Biochemist: The target is a VRR-NUC domain-containing protein from an uncultured Caudovirales phage.

Target sequence: MKELTASQITAQAIKILESRFCFVWRQNNLAVRGRTFTGLKGVPDIIGYQKHTGVSVYCEVKTKTDKVSQYQIDFMNKAKTSGCHCLIATDVDGEVTLKEWPNY

Starting minibinder: MSEEERGEVSEEEREEMKELLAWSFGTIGEQIASQLEQLLSVLESEESSEEEKEKAISDFEQFIRATTLNIEKLLKVARRL

Modelled complex:
Amino acid sequence: MKELTASQITAQAIKILESRFCFVWRQNNLAVRGRTFTGLKGVPDIIGYQKHTGVSVYCEVKTKTDKVSQYQIDFMNKAKTSGCHCLIATDVDGEVTLKEWPNY
Amino acid sequence: MSEEERGEVSEEEREEMKELLAWSFGTIGEQIASQLEQLLSVLESEESSEEEKEKAISDFEQFIRATTLNIEKLLKVARRL
Repeated sequence: MKELTASQITAQAIKILESRFCFVWRQNNLAVRGRTFTGLKGVPDIIGYQKHTGVSVYCEVKTKTDKVSQYQIDFMNKAKTSGCHCLIATDVDGEVTLKEWPNY
Repeated sequence: MSEEERGEVSEEEREEMKELLAWSFGTIGEQIASQLEQLLSVLESEESSEEEKEKAISDFEQFIRATTLNIEKLLKVARRL
């Protein structure tokens, strides 16, 4: 079974979230040669909000080879305790699955 | 929500609101179970310090307060049905 790329997982996860009535977009981190990264570490790949309620939505994309960093765990733990909708998107047999962000 | 407000919601929007409610409450249930499991794991661990236990309790309390507010937002959606 051909594995989905991170970009493919992201695109499919956005479509699933939109079908669940969320307005979401791809979060881009800017890291260029010769510059210090100054953005917040651990921010998920997909961000937005749930329509009608305004509840924040965060979804991290992980390929089978990606590992979860402590920065990502710290971000999501804070978001969970604040009532944000925190998810992880993975490739299961060529299809994207969204699940609640695990307890790490 | 008045009958006139209900009559102003299109059938497509009405179905959207129902699906959002079902998905969101299902998600909240999973979140509560997960957060309780995390709290109990910390409280039952022999490796947890008293400070770690207090933080876990405080985090759970904050989560419950935030979840209650989210439920209130969902109930406002439900009143429009």

Structural biologist: All structures and outcomes here are computed, and no binder has been made or measured.

Biochemist: The first mutant is W23->D with D59->S. The binder's W23 rests against target R20 and H85, and its D59 against target T81.

Structural biologist: It scores far below the starting design, which remains the incumbent. No reliable binding arrangement emerges. Trading a broad aromatic ring for a small charged group may be costly, but D59 changes too.

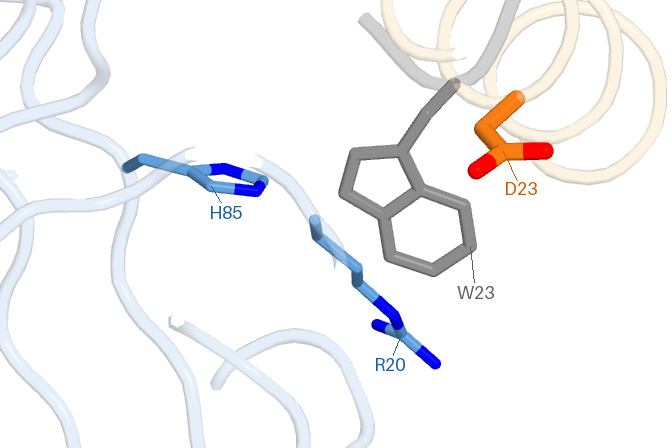
W23->D beside target R20 and H85, with the old side chain gray, the new one orange and target residues blue. These views use one predicted model apiece and draw its polar contacts as dashes; the text follows the consensus of the predictions, so the two can differ.

Biochemist: Next come E30->H and V77->L. Binder E30 sits near the like charge of target E100, while V77 meets target H52.

Structural biologist: The pair scores below the incumbent. H30 lies against E100 and L77 keeps the H52 contact, but binder E16 loses its hydrogen bond to H52. That loss may offset any relief from charge repulsion.

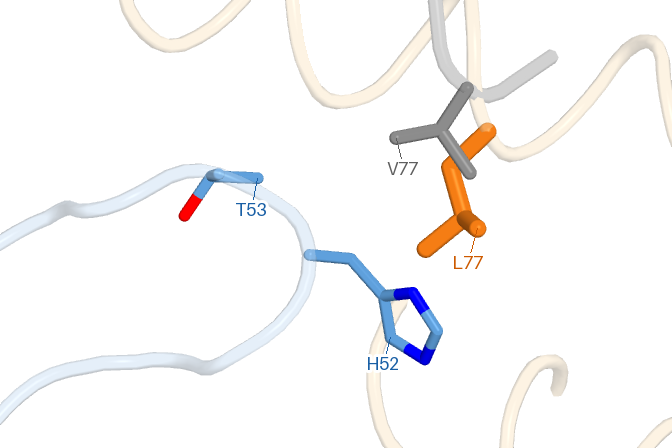
V77->L near target H52 and T53.

Biochemist: What about E8->K, M17->K, L20->V and T27->M? E8 has no lasting target contact. M17 touches the target's H52, L20 its F21, Q50 and H52, and T27 its H85.

Structural biologist: This scores above the incumbent and replaces it. K17 and M27 keep those partners, while V20 lets go of H52. Binder E16 and E19 gain salt bridges to target K51 and R20, and binder W23 reaches target L87. These gains plausibly outweigh some lost contacts along the second helix, though no single mutation can take credit.

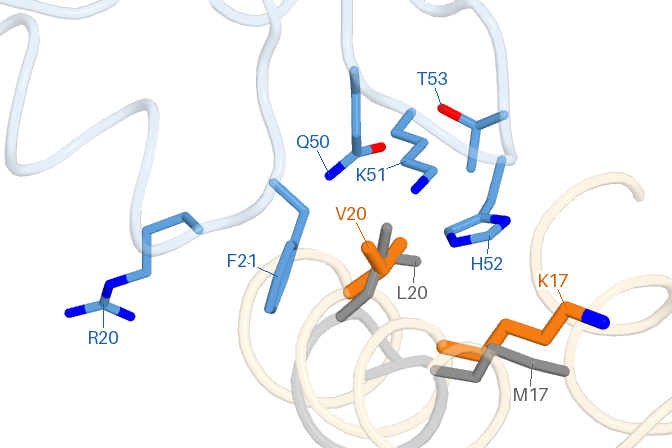
L20->V and M17->K near target F21, Q50 and H52.

Biochemist: Now K17->S, S34->H and F63->L. K17 leans on target H52, S34 hydrogen-bonds to target N103, and F63 grazes target K80 and T81.

Structural biologist: The result falls far below the incumbent, with no dependable placement on the target. Histidine may be too bulky for serine's spot, or the shorter side chains at 17 and 63 may give too little support.

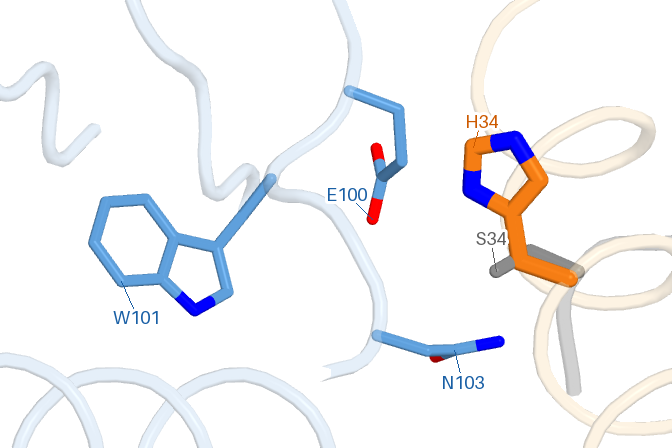
S34->H near target E100, W101 and N103.

Biochemist: How do N70->F and L74->N fare? N70 hydrogen-bonds to the backbone of target G83, and L74 brushes target T53.

Structural biologist: They score far below the incumbent, and the modelled position is uncertain. Phenylalanine's side chain cannot make that hydrogen bond, and asparagine at 74 could also weaken the helix.

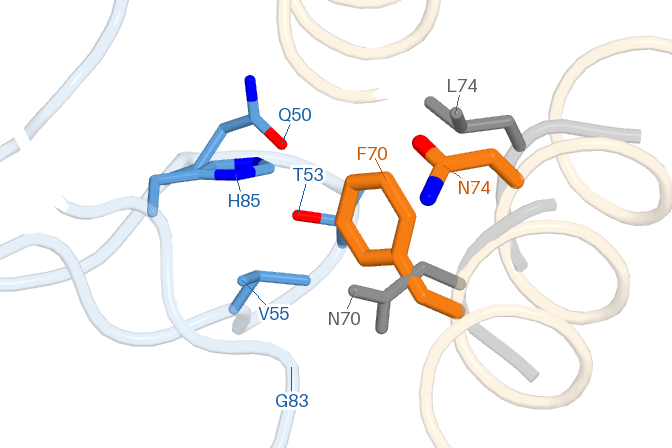
N70->F and L74->N overlaid on the incumbent's pose, near target T53, V55 and G83.

Biochemist: Take V20->I, Q38->H and R79->K. V20 contacts target F21 and Q50, Q38 meets target N103, and R79 has no regular partner on the target.

Structural biologist: That mutant comes in below the incumbent. I20 additionally reaches target K51 and H52, H38 only skims N103, and both recently gained salt bridges disappear. The starting leucine also went without them, so extra bulk at 20 may hinder those charge pairs.

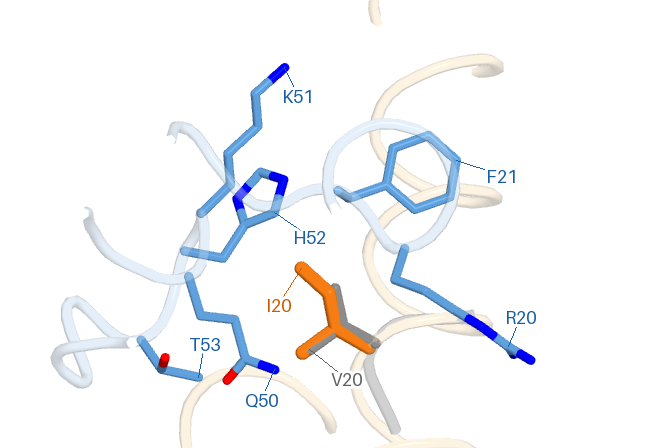
V20->I near target F21, Q50, K51 and H52.

Biochemist: And S2->T with R80->F? Neither binder residue touches the target consistently.

Structural biologist: The mutant scores above the incumbent, so both mutations carry forward. The new residues make no lasting target contact either, leaving the gain unexplained by the interface.

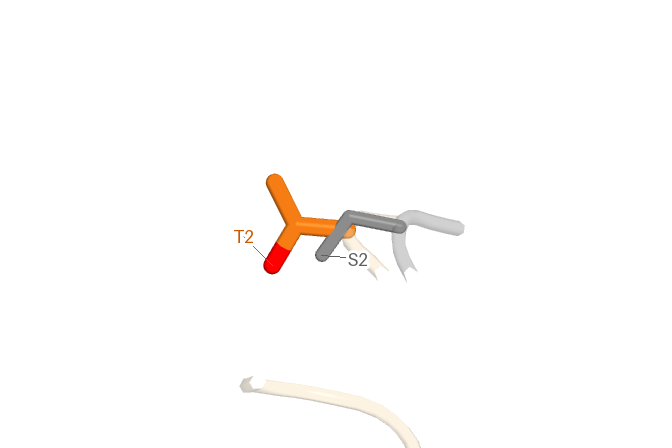
S2->T, with no target residue close enough to draw.

Biochemist: Consider Q31->T, I32->T and Q38->K. Q31 lies against target E100, I32 makes no persistent target contact, and Q38 now just grazes target N103.

Structural biologist: Scoring above the incumbent, this takes its place. T31 lightly touches target K80 and E100, and K38 hydrogen-bonds to target N77. Binder S34 trades a hydrogen bond to N103 for one to E100, M27 reaches target L87, and F63 forms a backbone hydrogen bond with target T81. A smaller residue at 31 may let the helix settle closer.

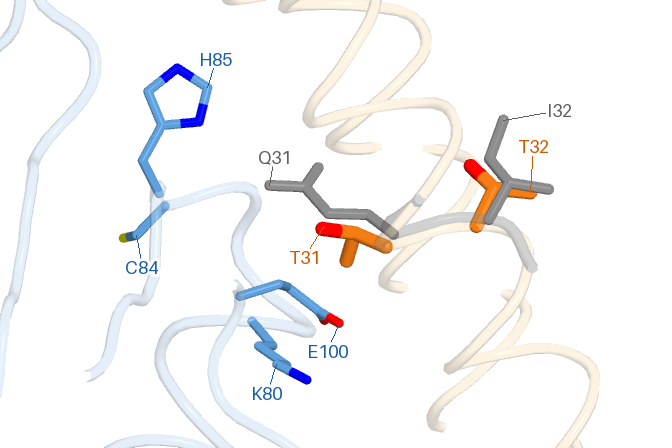
Q31->T and I32->T near target K80, H85 and E100.

Biochemist: What happens with K73->T and L74->T? Both old side chains only brush target T53.

Structural biologist: The score lands far below the incumbent's. T73 contacts T53 more fully and T74 still brushes it, but binder E19 loses its salt bridge to target R20, and D59 leaves target T81. Threonine branches near the backbone and suits helices poorly, so adjacent threonines may unsettle the second helix.

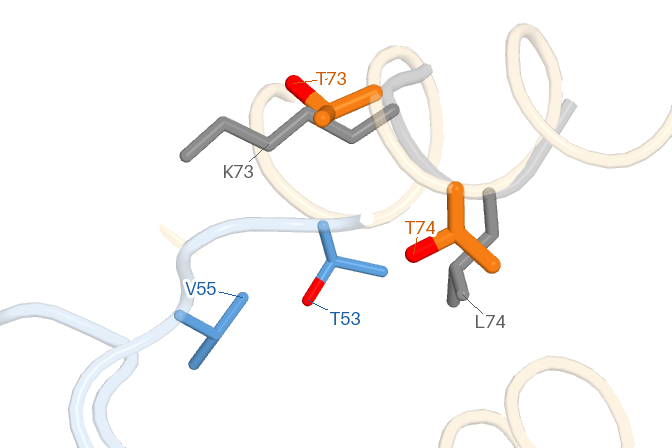
K73->T and L74->T near target T53 and V55.

Biochemist: Then W23->F and Q35->M. W23 now spans target L17, R20, C22, H85 and L87, while Q35 skims target K80 and T81.

Structural biologist: This pair scores above the incumbent and succeeds it. F23 keeps R20, C22 and L87, and M35 lies against K80. Binder S24 gains a hydrogen bond to H85, and M27 and E30 meet target E100, although K38 loses its bond to target N77. The smaller ring may leave H85 more accessible, while methionine could suit the hydrocarbon part of K80.

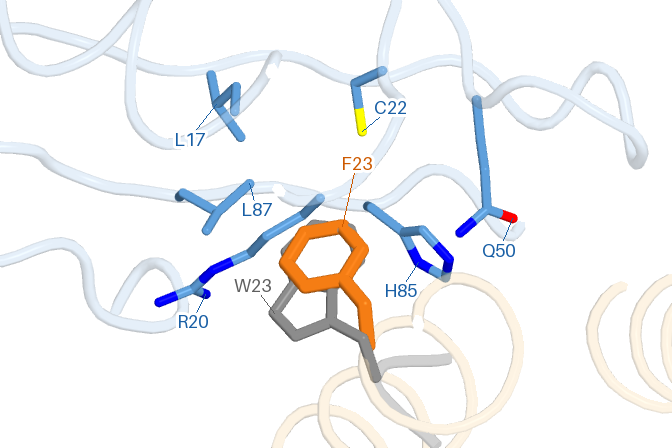
W23->F near target R20, C22, H85 and L87.

Biochemist: Next are F23->W, E30->L and E37->K. F23 sits against target R20, C22 and L87, E30 against target E100, and E37 at the fringe of target N103.

Structural biologist: Together they score below the incumbent. L30 and K37 keep the same neighbors. W23 regains target L17 and H85, but the hydrogen bonds from binder S24 to H85 and binder T31 to E100 vanish. That fits tryptophan crowding H85, without isolating the cause.

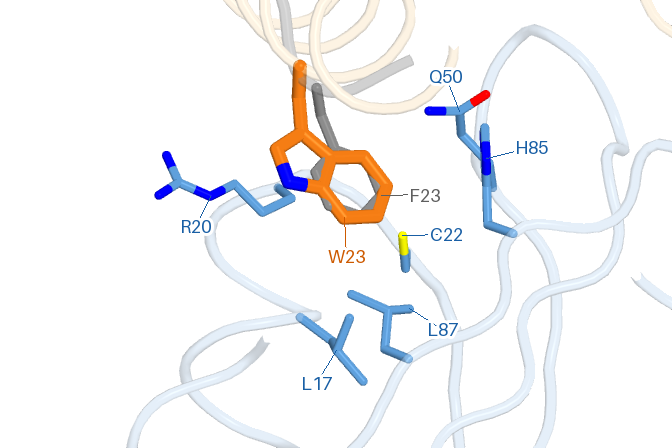
F23->W near target L17, R20, H85 and L87.

Biochemist: What of K17->D, E37->T and F63->Q? K17 touches target H52, E37 grazes target N103, and F63 meets target T81, including through a backbone hydrogen bond.

Structural biologist: The incumbent stays, since this scores below it. Q63 preserves both interactions and T37 still grazes N103, but D17 hardly reaches H52. Despite some added contacts, binder E16 loses its salt bridge to target K51, and S24 its bond to target H85. Aspartate may be too short to cover H52.

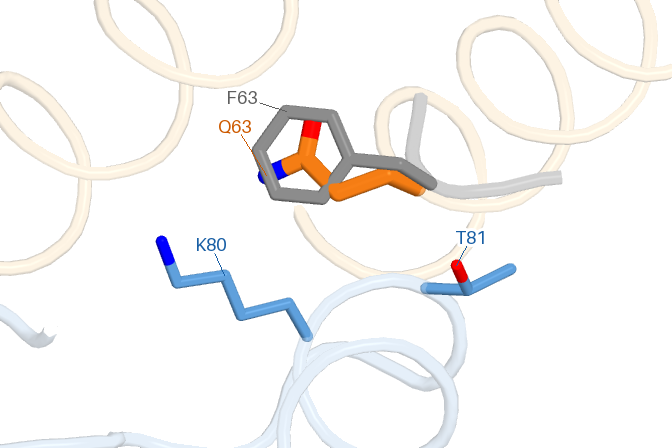
F63->Q near target K80 and T81.

Biochemist: Now F23->L with E30->K, changing the ring against target R20, C22 and L87 and the acid beside target E100.

Structural biologist: It scores far below the incumbent. L23 retains only R20, and K30 scarcely touches E100 despite their opposite charges. Binder S24 and S34 lose hydrogen bonds to target H85 and K80. Leucine probably underfills the ring's site.

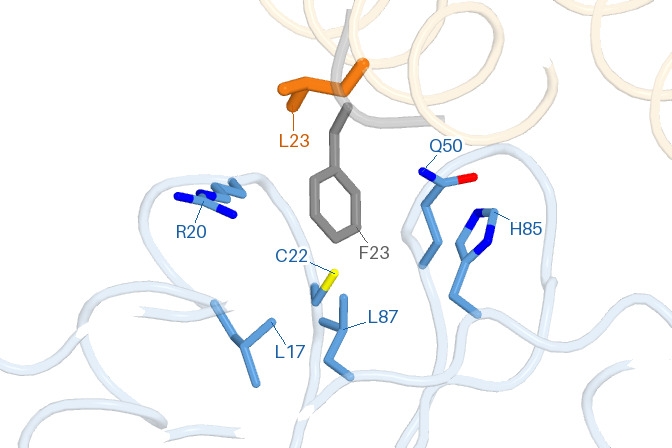
F23->L near target R20, C22 and L87.

Biochemist: Suppose F23->L comes with E16->F. F23 has those same partners, while E16 touches target F21, forms a salt bridge with K51 and hydrogen-bonds to H52.

Structural biologist: That ends up far below the incumbent, and the binder docks differently. F16 meets target F75 and K78, and L23 meets target L40, V43 and I47. Losing both the polar anchor and the ring at 23 may leave too little to specify the original site.

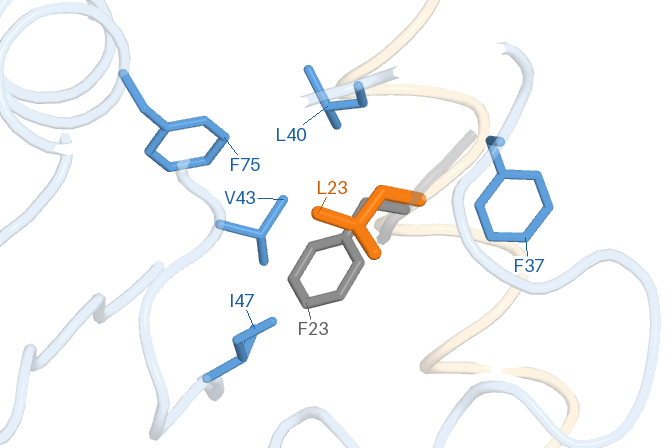
F23->L with the incumbent overlaid on the mutant's pose, near target L40, V43 and I47.

Biochemist: And F23->L, M27->K and N70->H? Alongside F23's contacts, M27 covers target H85, L87 and E100, while N70 touches target V55 and hydrogen-bonds to the G83 backbone.

Structural biologist: This scores far below the incumbent, with no trustworthy docking. Lysine would bring charge beside nonpolar L87, and histidine may not reproduce asparagine's bond. Every mutant with L23 fares badly, though it never appears alone.

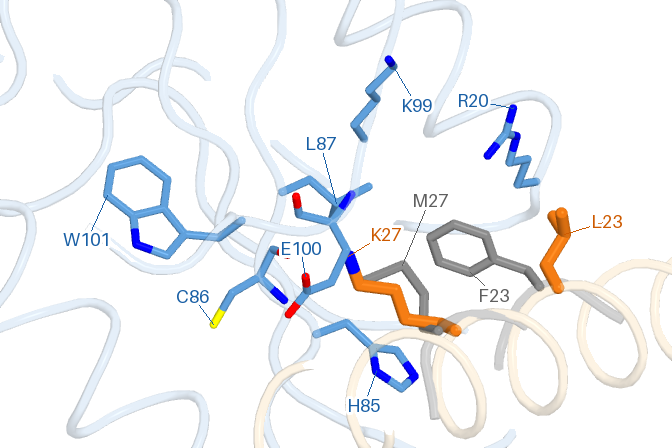
M27->K and F23->L overlaid on the incumbent's pose, near target R20, H85, L87 and E100.

Biochemist: How about V20->N, M27->V and S34->Q? V20 touches target Q50 and bonds to it through the backbone, M27 covers target H85, L87 and E100, and S34 hydrogen-bonds to target K80, E100 and N103.

Structural biologist: The mutant scores far below the incumbent. N20 shifts to target F21 and H52, V27 keeps only H85, and Q34 swaps E100 for the backbone of target W101. Binder E16 loses its bonds to K51 and H52. Shorter reach at 27 and the loosened polar anchor probably both contribute.

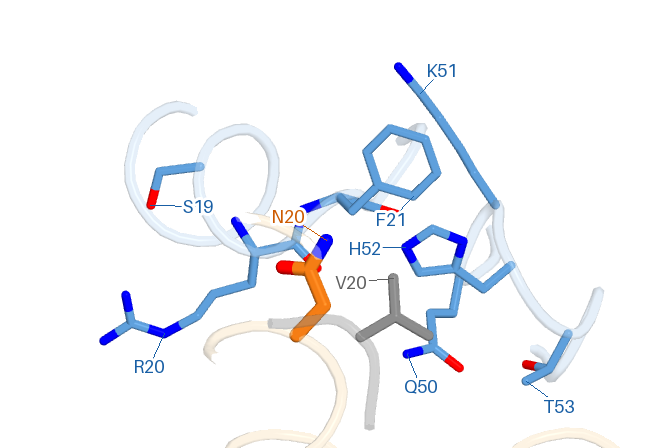
V20->N near target F21, Q50 and H52.

Biochemist: Which design is best overall?

Structural biologist: The incumbent established by W23->F and Q35->M, which scores far above the start and has a confidently predicted interface. It also carries S2->T, E8->K, M17->K, L20->V, T27->M, Q31->T, I32->T, Q38->K and R80->F.

Final sequence: MTEEERGKVSEEEREEKKEVLAFSFGMIGETTASMLEKLLSVLESEESSEEEKEKAISDFEQFIRATTLNIEKLLKVARFL

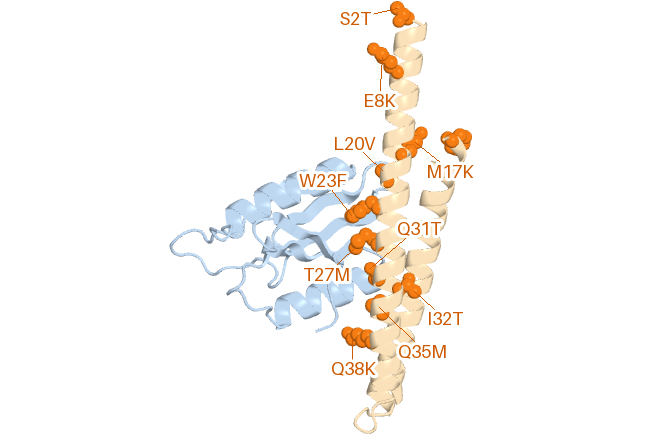
The final complex, with the target pale blue, the binder pale orange and side chains that differ from the start as orange spheres.

Biochemist: So what does this target want from a binder?

Structural biologist: Mutations came in groups, so individual preferences are inferences. On the first helix, the predictions favor an acid at 16 for target K51 and H52, a long side chain at 17 against H52, and compact valine at 20 beside Q50. They favor phenylalanine at 23 against target R20, C22 and L87, with methionines at 27 and 35 covering L87 and K80. Small polar residues at 24, 31 and 34 supply hydrogen bonds to target Q50, H85, K80 and E100.

On the second helix, they favor keeping F63 beside target T81 and N70 bonded to the target's G83 backbone. They disfavor leucine or aspartate at 23, short or charged residues at 27, bulk at 34 and paired threonines at 73 and 74. Replacing binder E30 never features in a gain, despite the neighboring negative charge, and extra contact appears unhelpful when it costs salt bridges or hydrogen bonds.